Interviewer: A leucine sits on a helix just ahead of a pair of glutamates, a greasy spot in a charged neighbourhood. It belongs to our target, an HPt domain-containing protein from unclassified Oleiphilus, and the binder is an antibody Fv.

The target, possibly one domain of the protein: MSDQTSESQCIDMDKLTETFMNNMDIVKQVLSSFKGSFVTFEEEFLNAQQQGDTELMSRLAHGLKGSAGNIRASSLSAKAADLQHKIDLGEAPGLLAEEVISGLAALICEIDAVTTG

The starting design: VH: EVQLQESGPSLVKPSQTLSLTCSVTGDSSLYSVWSWIRKFPGNKLEYMGYIDNAGNTAYHPSLKSRISITRDTSKNQYYLQLNSVTTEDTATYYCARSSSDYWGQGTSVTVSS VL: DIVLTQSPATLSVTPGDSVSLSCRASQSVSDKLHWYQQKSHESPRLLIKYASTLESGIPSRFSGSGSGTDFTLSINSVETEDFGMYFCQQSDDDIITFGGGTKLEIK

Folding the sequences together gives this model.
């Protein structure tokens, strides 16, 4: 029980590997592509918020939701969906945005460990 | 590493404004919220509110008429103002980065004549 | 306001005992329930986020479980440094609230 409560893994690697028929070269390429697409997410989201561009904020959250799901980072995907919903209701992103951004940073660190090891 | 330090008066008279400063060092995140929390005698915690990097604030409804959270990004400082204090505002006040376990040391404030 | 009710208010144990602390929410908060420890004269420290995710640097003897309205913090084989206050906190609503705390003390 105690080992399974540790959140040292953002990605369900078993599901991800199965999705790509156990081709680890493709898995690593998909993860690297995710990192390349989302390493600037925090900066883009902050800029959109400072400009009052709620449509862009929603699109950023939506993109993160979909892409995190595709790499089997389901916890982050769910948080991004909640963030998008909050934005679409006209609410300030607040603590939920900070939570999503922190989770994304952790995911990118995990991707680095997988793809450079 | 992120470090937060609260400062301000330890004694404030009823009906006055309590003003506290949170000084932050070592923070490298672009987006964060910065919170004020207080702990009453008897160990009850109350989340007072936050300010984010865009300057948006959210406050506990019970405090909304009296509270203001502001910032000076050039100094990396965050400010709490609580107007019209009473003895029931006696508490230890903390600033925190709300998405993490980075809390200040806390500053004890007594509201007394 | 989402009310968090913690029980028991005080839990007296001997080091080496295993314990469970309860937090019940007045309405569902899904998994958005977090656990903090506060020792005397210290600031709160985050232990568990999102019901079950152990924060980096927290010993593996701490674990969390639950979802919706009922949540548990478990400490397997309590150590002397574990004595202090434990608070749950929900973040499902913009109005963040804390539980009243459980004091874990030496028997």
């Amino acid at each position: 029980m105690s080992d399974q409560t540790s959140e040292s893994q953002c990605i369900d690697m078993d599901k991800l590997t199965e999705t790509f028929m156990n081709n680890m070269d493709i898995v690593k390429q998909v993860l690297s592509s995710f990192k390349g697409s989302f390493v600037t997410f925090e900066e883009e989201f902050l800029n959109a918020q400072q400009q009052g561009d709620t449509e862009l904020m929603s699109r950023l959250a939506h993109g993160l939701k979909g892409s995190a799901g595709n790499i089997r980072a389901s916890s982050l995907s769910a948080k991004a969906a909640d963030l998008q919903h909050k934005i679409d209701l006209g609410e300030a992103p607040g603590l939920l945005a900070e939570e999503v951004i922190s989770g994304l940073a952790a995911l990118i660190c995990e991707i680095d460990a997988v793809t450079t090891g | 590493e992120v470090q937060l330090q609260e400062s301000g008066p330890s004694l404030v008279k009823p009906s006055q404004t309590l003003s506290l400063t949170c000084s932050v060092t070592g923070d490298s995140s672009l987006y964060s919220v910065w919170s004020w929390i207080r702990k009453f005698p008897g160990n009850k915690l109350e989340y007072m509110g936050y300010i984010d990097n865009a300057g948006n604030t959210a406050y506990h409804p019970s405090l909304k008429s009296r509270i203001s959270i502001t910032r000076d990004t050039s100094k990396n400082q965050y400010y709490l103002q609580l107007n019209s204090v009473t003895t029931e505002d006696t508490a230890t006040y903390y600033c925190a980065r709300s998405s993490s376990d980075y809390w200040g040391q806390g500053t004890s404030v007594t509201v007394s004549s | 306001d989402i009310v968090l009710t913690q029980s028991p208010a005080t839990l007296s144990v001997t080091p080496g005992d295993s314990v469970s602390l309860s937090c019940r929410a007045s309405q569902s908060v899904s998994d958005k329930l977090h656990w903090y420890q506060q020792k005397s004269h210290e600031s709160p420290r985050l232990l568990i986020k999102y019901a079950s995710t152990l924060e980096s640097g927290i010993p593996s003897r701490f674990s969390g479980s639950g979802s919706g309205t009922d949540f548990t913090l478990s400490i397997n084989s309590v150590e002397t440094e574990d004595f202090g206050m434990y608070f749950c906190q929900q973040s499902d609503d913009d109005i963040i609230t804390f539980g009243g705390g459980t004091k874990l003390e030496i028997k």

Designer: Every gain, loss or tie we discuss is computed rather than measured, as is every structure. H: and L: mark the binder's heavy and light chains, target residues have no prefix, and numbering is sequential along each chain. The reference is the best design so far, initially the starting one, which has no reliable placement on the target.

Interviewer: Does Y to F at position H:50, with I to T at L:96, make a weaker or stronger partner?

Designer: Weaker, the prediction says. The first substitution removes a hydroxyl and the second makes a hydrophobic side chain smaller and polar, but neither design has a dependable pose to explain the loss.

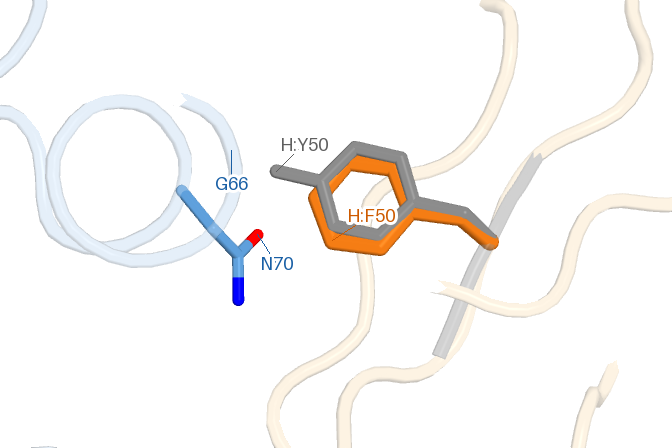
Y to F at H:50 near G66 and N70, with the old binder laid onto the new pose, the old side chain gray, the new one orange and target residues blue. These views use one predicted model apiece and draw its polar contacts as dashes; the text follows the consensus of the predictions, so the two can differ.

Interviewer: Does D to N at position H:52, with K to H at L:32, reduce the binder's hold?

Designer: Yes, the modelled hold is reduced. Both trade charged side chains for largely neutral ones, though what they face remains uncertain.

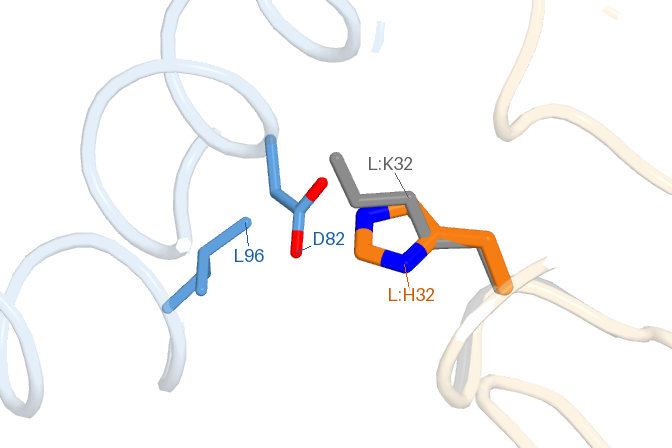
K to H at L:32 near D82 and L96, with the old binder laid onto the new pose.

Interviewer: Does L to N at position H:30, with D to E at L:94, push affinity up or down?

Designer: Down, as computed. One loop turns more polar and another gains a longer acid, without settling the pose.

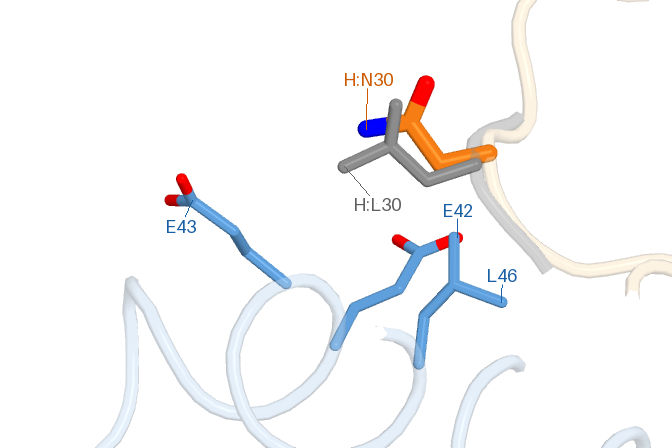
L to N at H:30, with target E42, E43 and L46.

Interviewer: With A to K at position H:54 and S to D at H:99, is binding tighter or looser?

Designer: Looser than the reference, by prediction. Each adds a charge, with no trustworthy contacts to interpret.

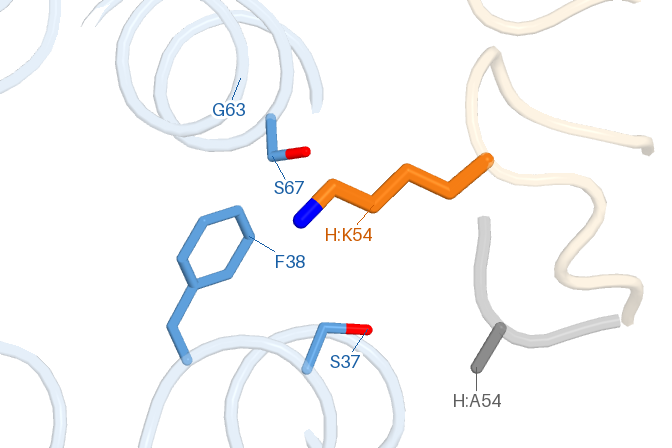
A to K at H:54 near S37, F38, G63 and S67, with the old binder laid onto the new pose.

Interviewer: Might L to Y at position H:30, with Y to F at L:50, bind more poorly?

Designer: Yes, poorer binding is expected. A ring is added and a hydroxyl removed, but the placement is too doubtful to blame either.

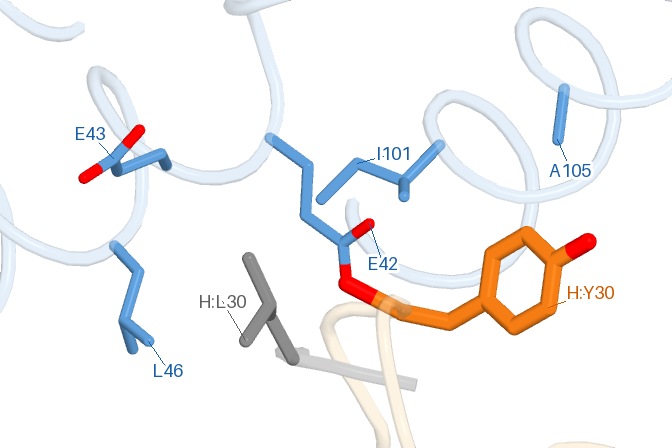
L to Y at H:30, with target E42, E43, L46, I101 and A105.

Interviewer: Say whether Y to W at position H:31, with S to R at L:52, raises binding.

Designer: It doesn't; predicted binding falls. Both side chains grow, and the interface stays unresolved.

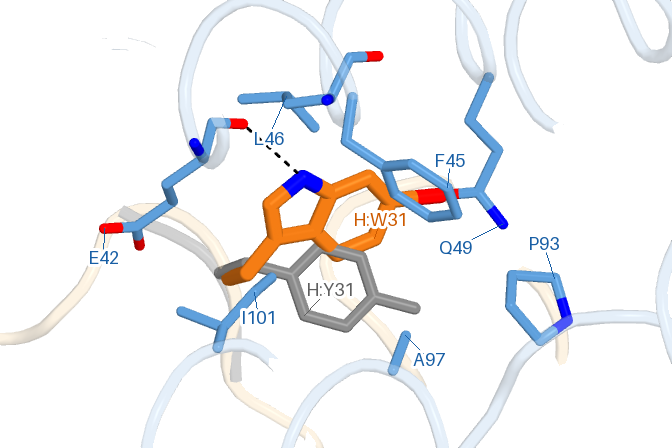
Y to W at H:31, with target residues including F45, L46 and I101.

Interviewer: Is the partner weaker or stronger with S to Y at position H:99 and D to Y at L:94?

Designer: Weaker, it appears from the calculation. Tyrosine is common in antibody interfaces, but here it produces no convincing pose.

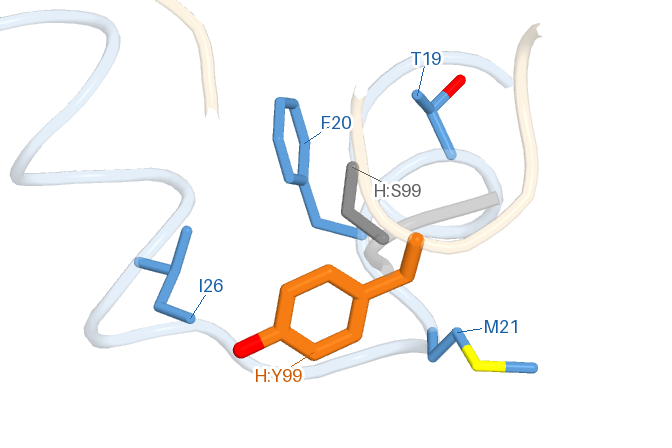
S to Y at H:99 near T19, F20, M21 and I26, with the old binder laid onto the new pose.

Interviewer: Does L to T at position H:30, with N to F at H:53, loosen the hold?

Designer: Yes, the predicted hold loosens, again without reliable contacts to say why. The starting design remains the reference.

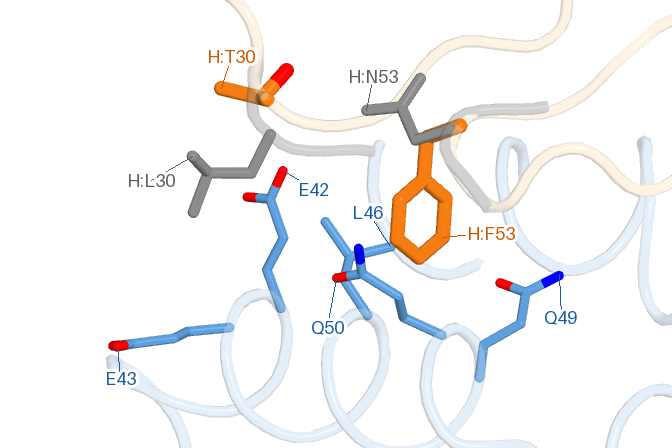
L to T at H:30 and N to F at H:53, with target E42, E43, L46, Q49 and Q50.

Interviewer: Which way does affinity move with N to V at position H:53 and K to R at L:32?

Designer: Up, by a large predicted margin, so this becomes the reference. A credible pose now emerges, with H:V53 resting against L46 and L:R32 forming salt bridges with D82 and E99. Valine plausibly suits the nonpolar leucine, while arginine's broad charged tip can span neighbouring acids more readily than lysine's. They arrive together, so neither earns the credit alone.

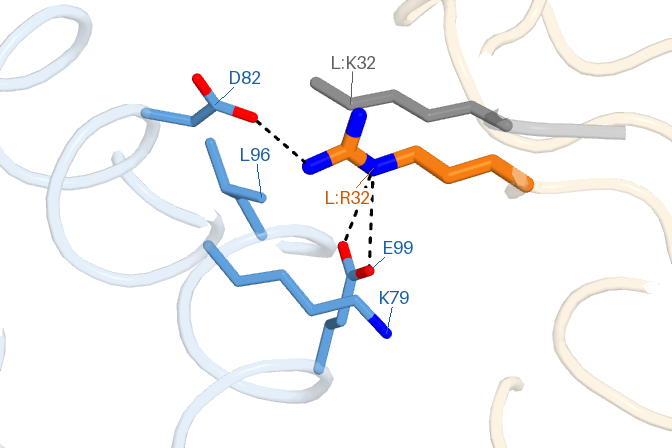
K to R at L:32, with target K79, D82, L96 and E99.

Interviewer: Does S to T at position H:99, with D to L at L:94, bind more tightly or more loosely than that reference?

Designer: Far more loosely, as modelled. In the reference, H:S99 lies against E98 and hydrogen-bonds to it, while L:D94 forms a salt bridge with K86. The variant can no longer be placed reliably. Leucine cannot pair with a charge, and threonine's extra methyl may crowd its site, but this step doesn't separate those possibilities.

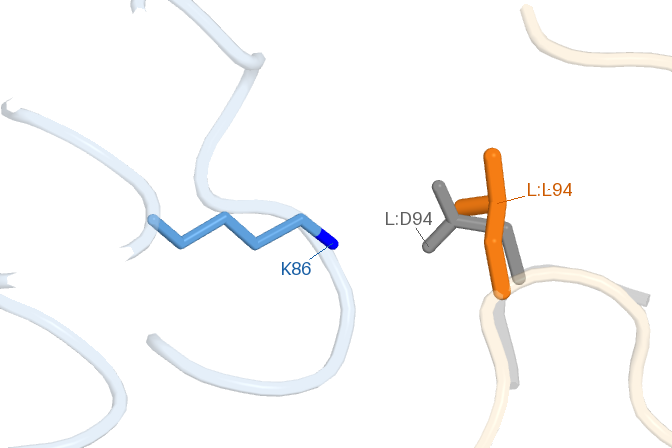
D to L at L:94 near K86, with the variant laid onto the earlier design's pose.

Interviewer: Should we expect poorer binding from L to M at position H:30 and Y to I at L:50?

Designer: Yes, much poorer binding is expected. H:L30 sits against E42 and E43, with a backbone hydrogen bond to E42, whereas methionine only grazes E42 and L46 in a shifted pose. L:I50 still meets E99, as the tyrosine does. Leucine's branched shape or tyrosine's ring may help seat the binder.

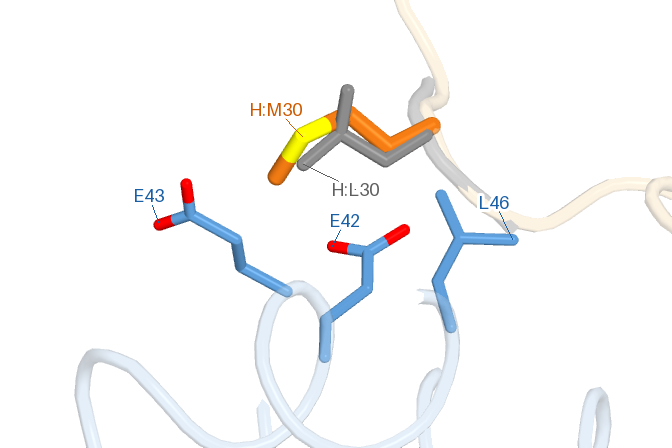
L to M at H:30, with target E42, E43 and L46.

Interviewer: Say whether binding rises with Y to D at position H:31 and S to R at L:52.

Designer: It doesn't; computed binding drops sharply. H:Y31 nestles among E42, F45, L46, Q49, A97, E98 and I101, with a hydrogen bond to Q49 and a backbone one to E42. Aspartate gives that up and brings negative charge near E98, which probably repels it. L:R52 merely brushes E7, where the serine has no lasting contact. H:L30 also loses its backbone bond to E42, and H:V53 moves from L46 to Q49.

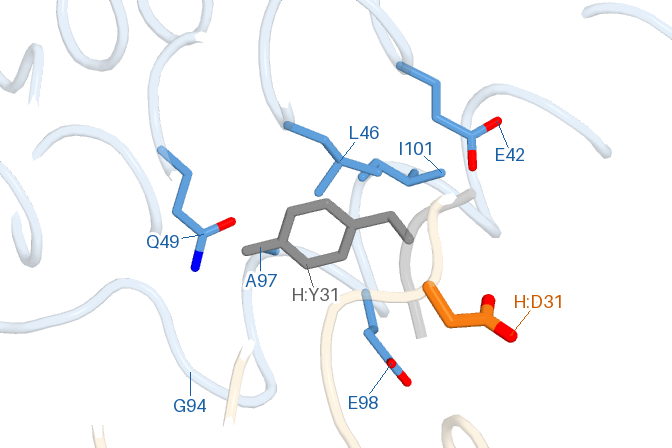
Y to D at H:31, with target residues including E42, Q49 and E98.

Interviewer: Does Y to Q at position H:31, with D to M at L:31, give a weaker or stronger partner?

Designer: A far weaker one, by prediction, with no dependable pose. Glutamine is uncharged, but presumably cannot fill the space between target helices as tyrosine's ring does. Methionine, meanwhile, cannot keep the salt bridge from L:D31 to K79. Either loss could be responsible.

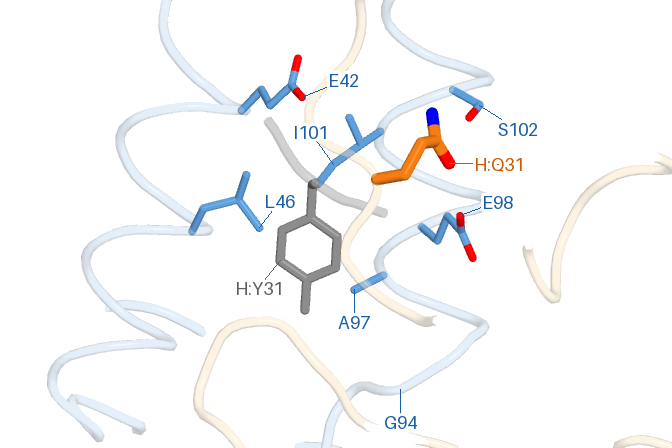
Y to Q at H:31, with target residues including E42, L46 and I101.

Interviewer: Does S to K at position H:29, with V to I at H:33, reduce the hold?

Designer: No, the modelled hold becomes firmer, and both substitutions join the reference. H:S29 only skims E42, whereas lysine reaches S102 with a hydrogen bond. H:I33 keeps valine's packing against L95 and E98, though not its backbone bond to E98, and H:S99 also loses a hydrogen bond to that glutamate. Lysine's reach or isoleucine's extra bulk may outweigh those losses.

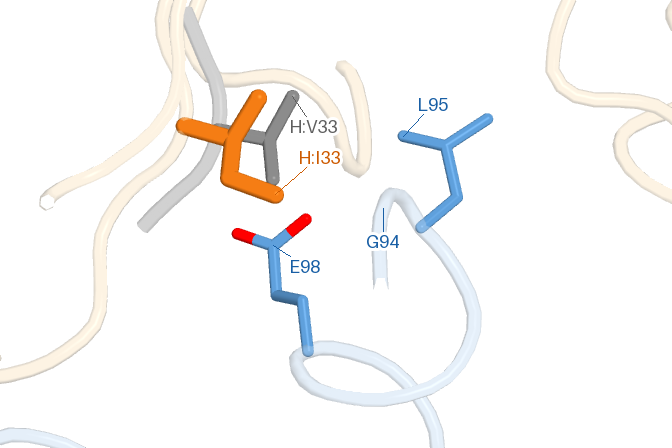
V to I at H:33, with target G94, L95 and E98.

Interviewer: Does S to G at position H:100, with S to T at L:91, send affinity up or down?

Designer: Up, in the prediction, so both are kept. Their own contacts don't explain it: H:100 has no persistent target contact before or after, and L:91 stays at the fringe of L95. Elsewhere, H:Y31, H:I33 and H:D52 close onto G94, while H:L30 leaves E43 and H:S99 loses a backbone bond to E98. Perhaps the substitutions let the loops settle differently.

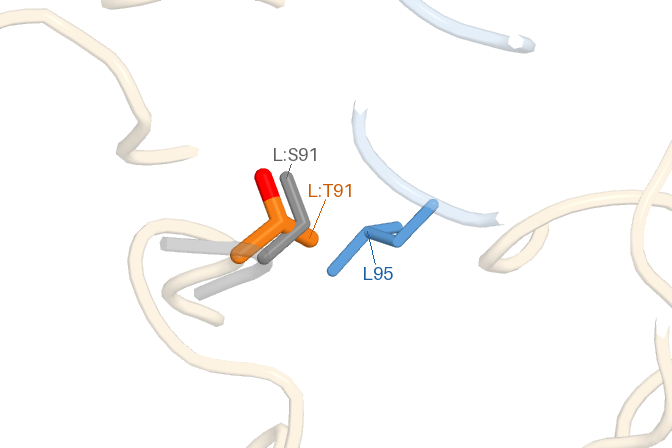
S to T at L:91, with target L95.

Interviewer: Which design comes out best overall?

Designer: That one, which is predicted to bind far better than the start and has a confidently modelled interface. It carries H:K29, H:I33, H:V53, H:G100, L:R32 and L:T91.

Its sequence: VH: EVQLQESGPSLVKPSQTLSLTCSVTGDSKLYSIWSWIRKFPGNKLEYMGYIDVAGNTAYHPSLKSRISITRDTSKNQYYLQLNSVTTEDTATYYCARSSGDYWGQGTSVTVSS VL: DIVLTQSPATLSVTPGDSVSLSCRASQSVSDRLHWYQQKSHESPRLLIKYASTLESGIPSRFSGSGSGTDFTLSINSVETEDFGMYFCQQTDDDIITFGGGTKLEIK

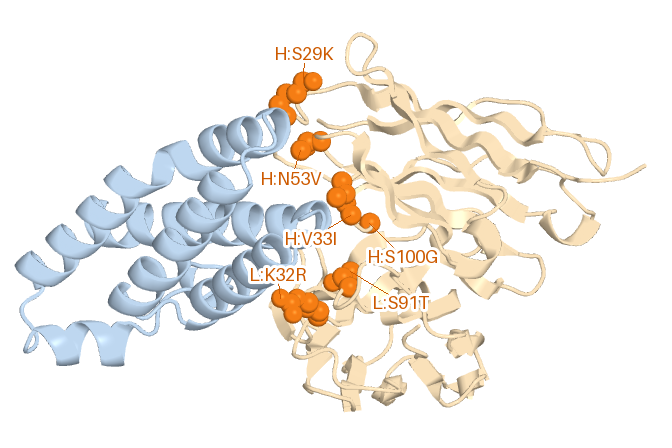
The whole final complex, with the target pale blue, the binder pale orange and side chains that differ from the start as orange spheres.

Interviewer: What does this target want from a binder?

Designer: The predictions favor nonpolar packing bordered by matched charges. At the centre, tyrosine at H:31 lies between the helices bearing L46 and I101. Aliphatic side chains surround it: H:L30 against E42, H:V53 against L46, and H:I33 over G94 and L95. H:Y50 and L:I96 also cover L95, the leucine we began with. Small polar side chains supply hydrogen bonds, H:D52 to Q49 and H:S98 to E98.

The light chain answers the charges, with arginine at L:32 for D82 and E99, aspartates at L:31 and L:94 for K79 and K86, and L:Y50 hydrogen-bonding to E99.

The predictions argue against replacing H:Y31, particularly with an acid beside E98, against making those aspartates hydrophobic, and against disturbing H:L30 or L:Y50. Since every step pairs substitutions, each single-position preference remains an inference.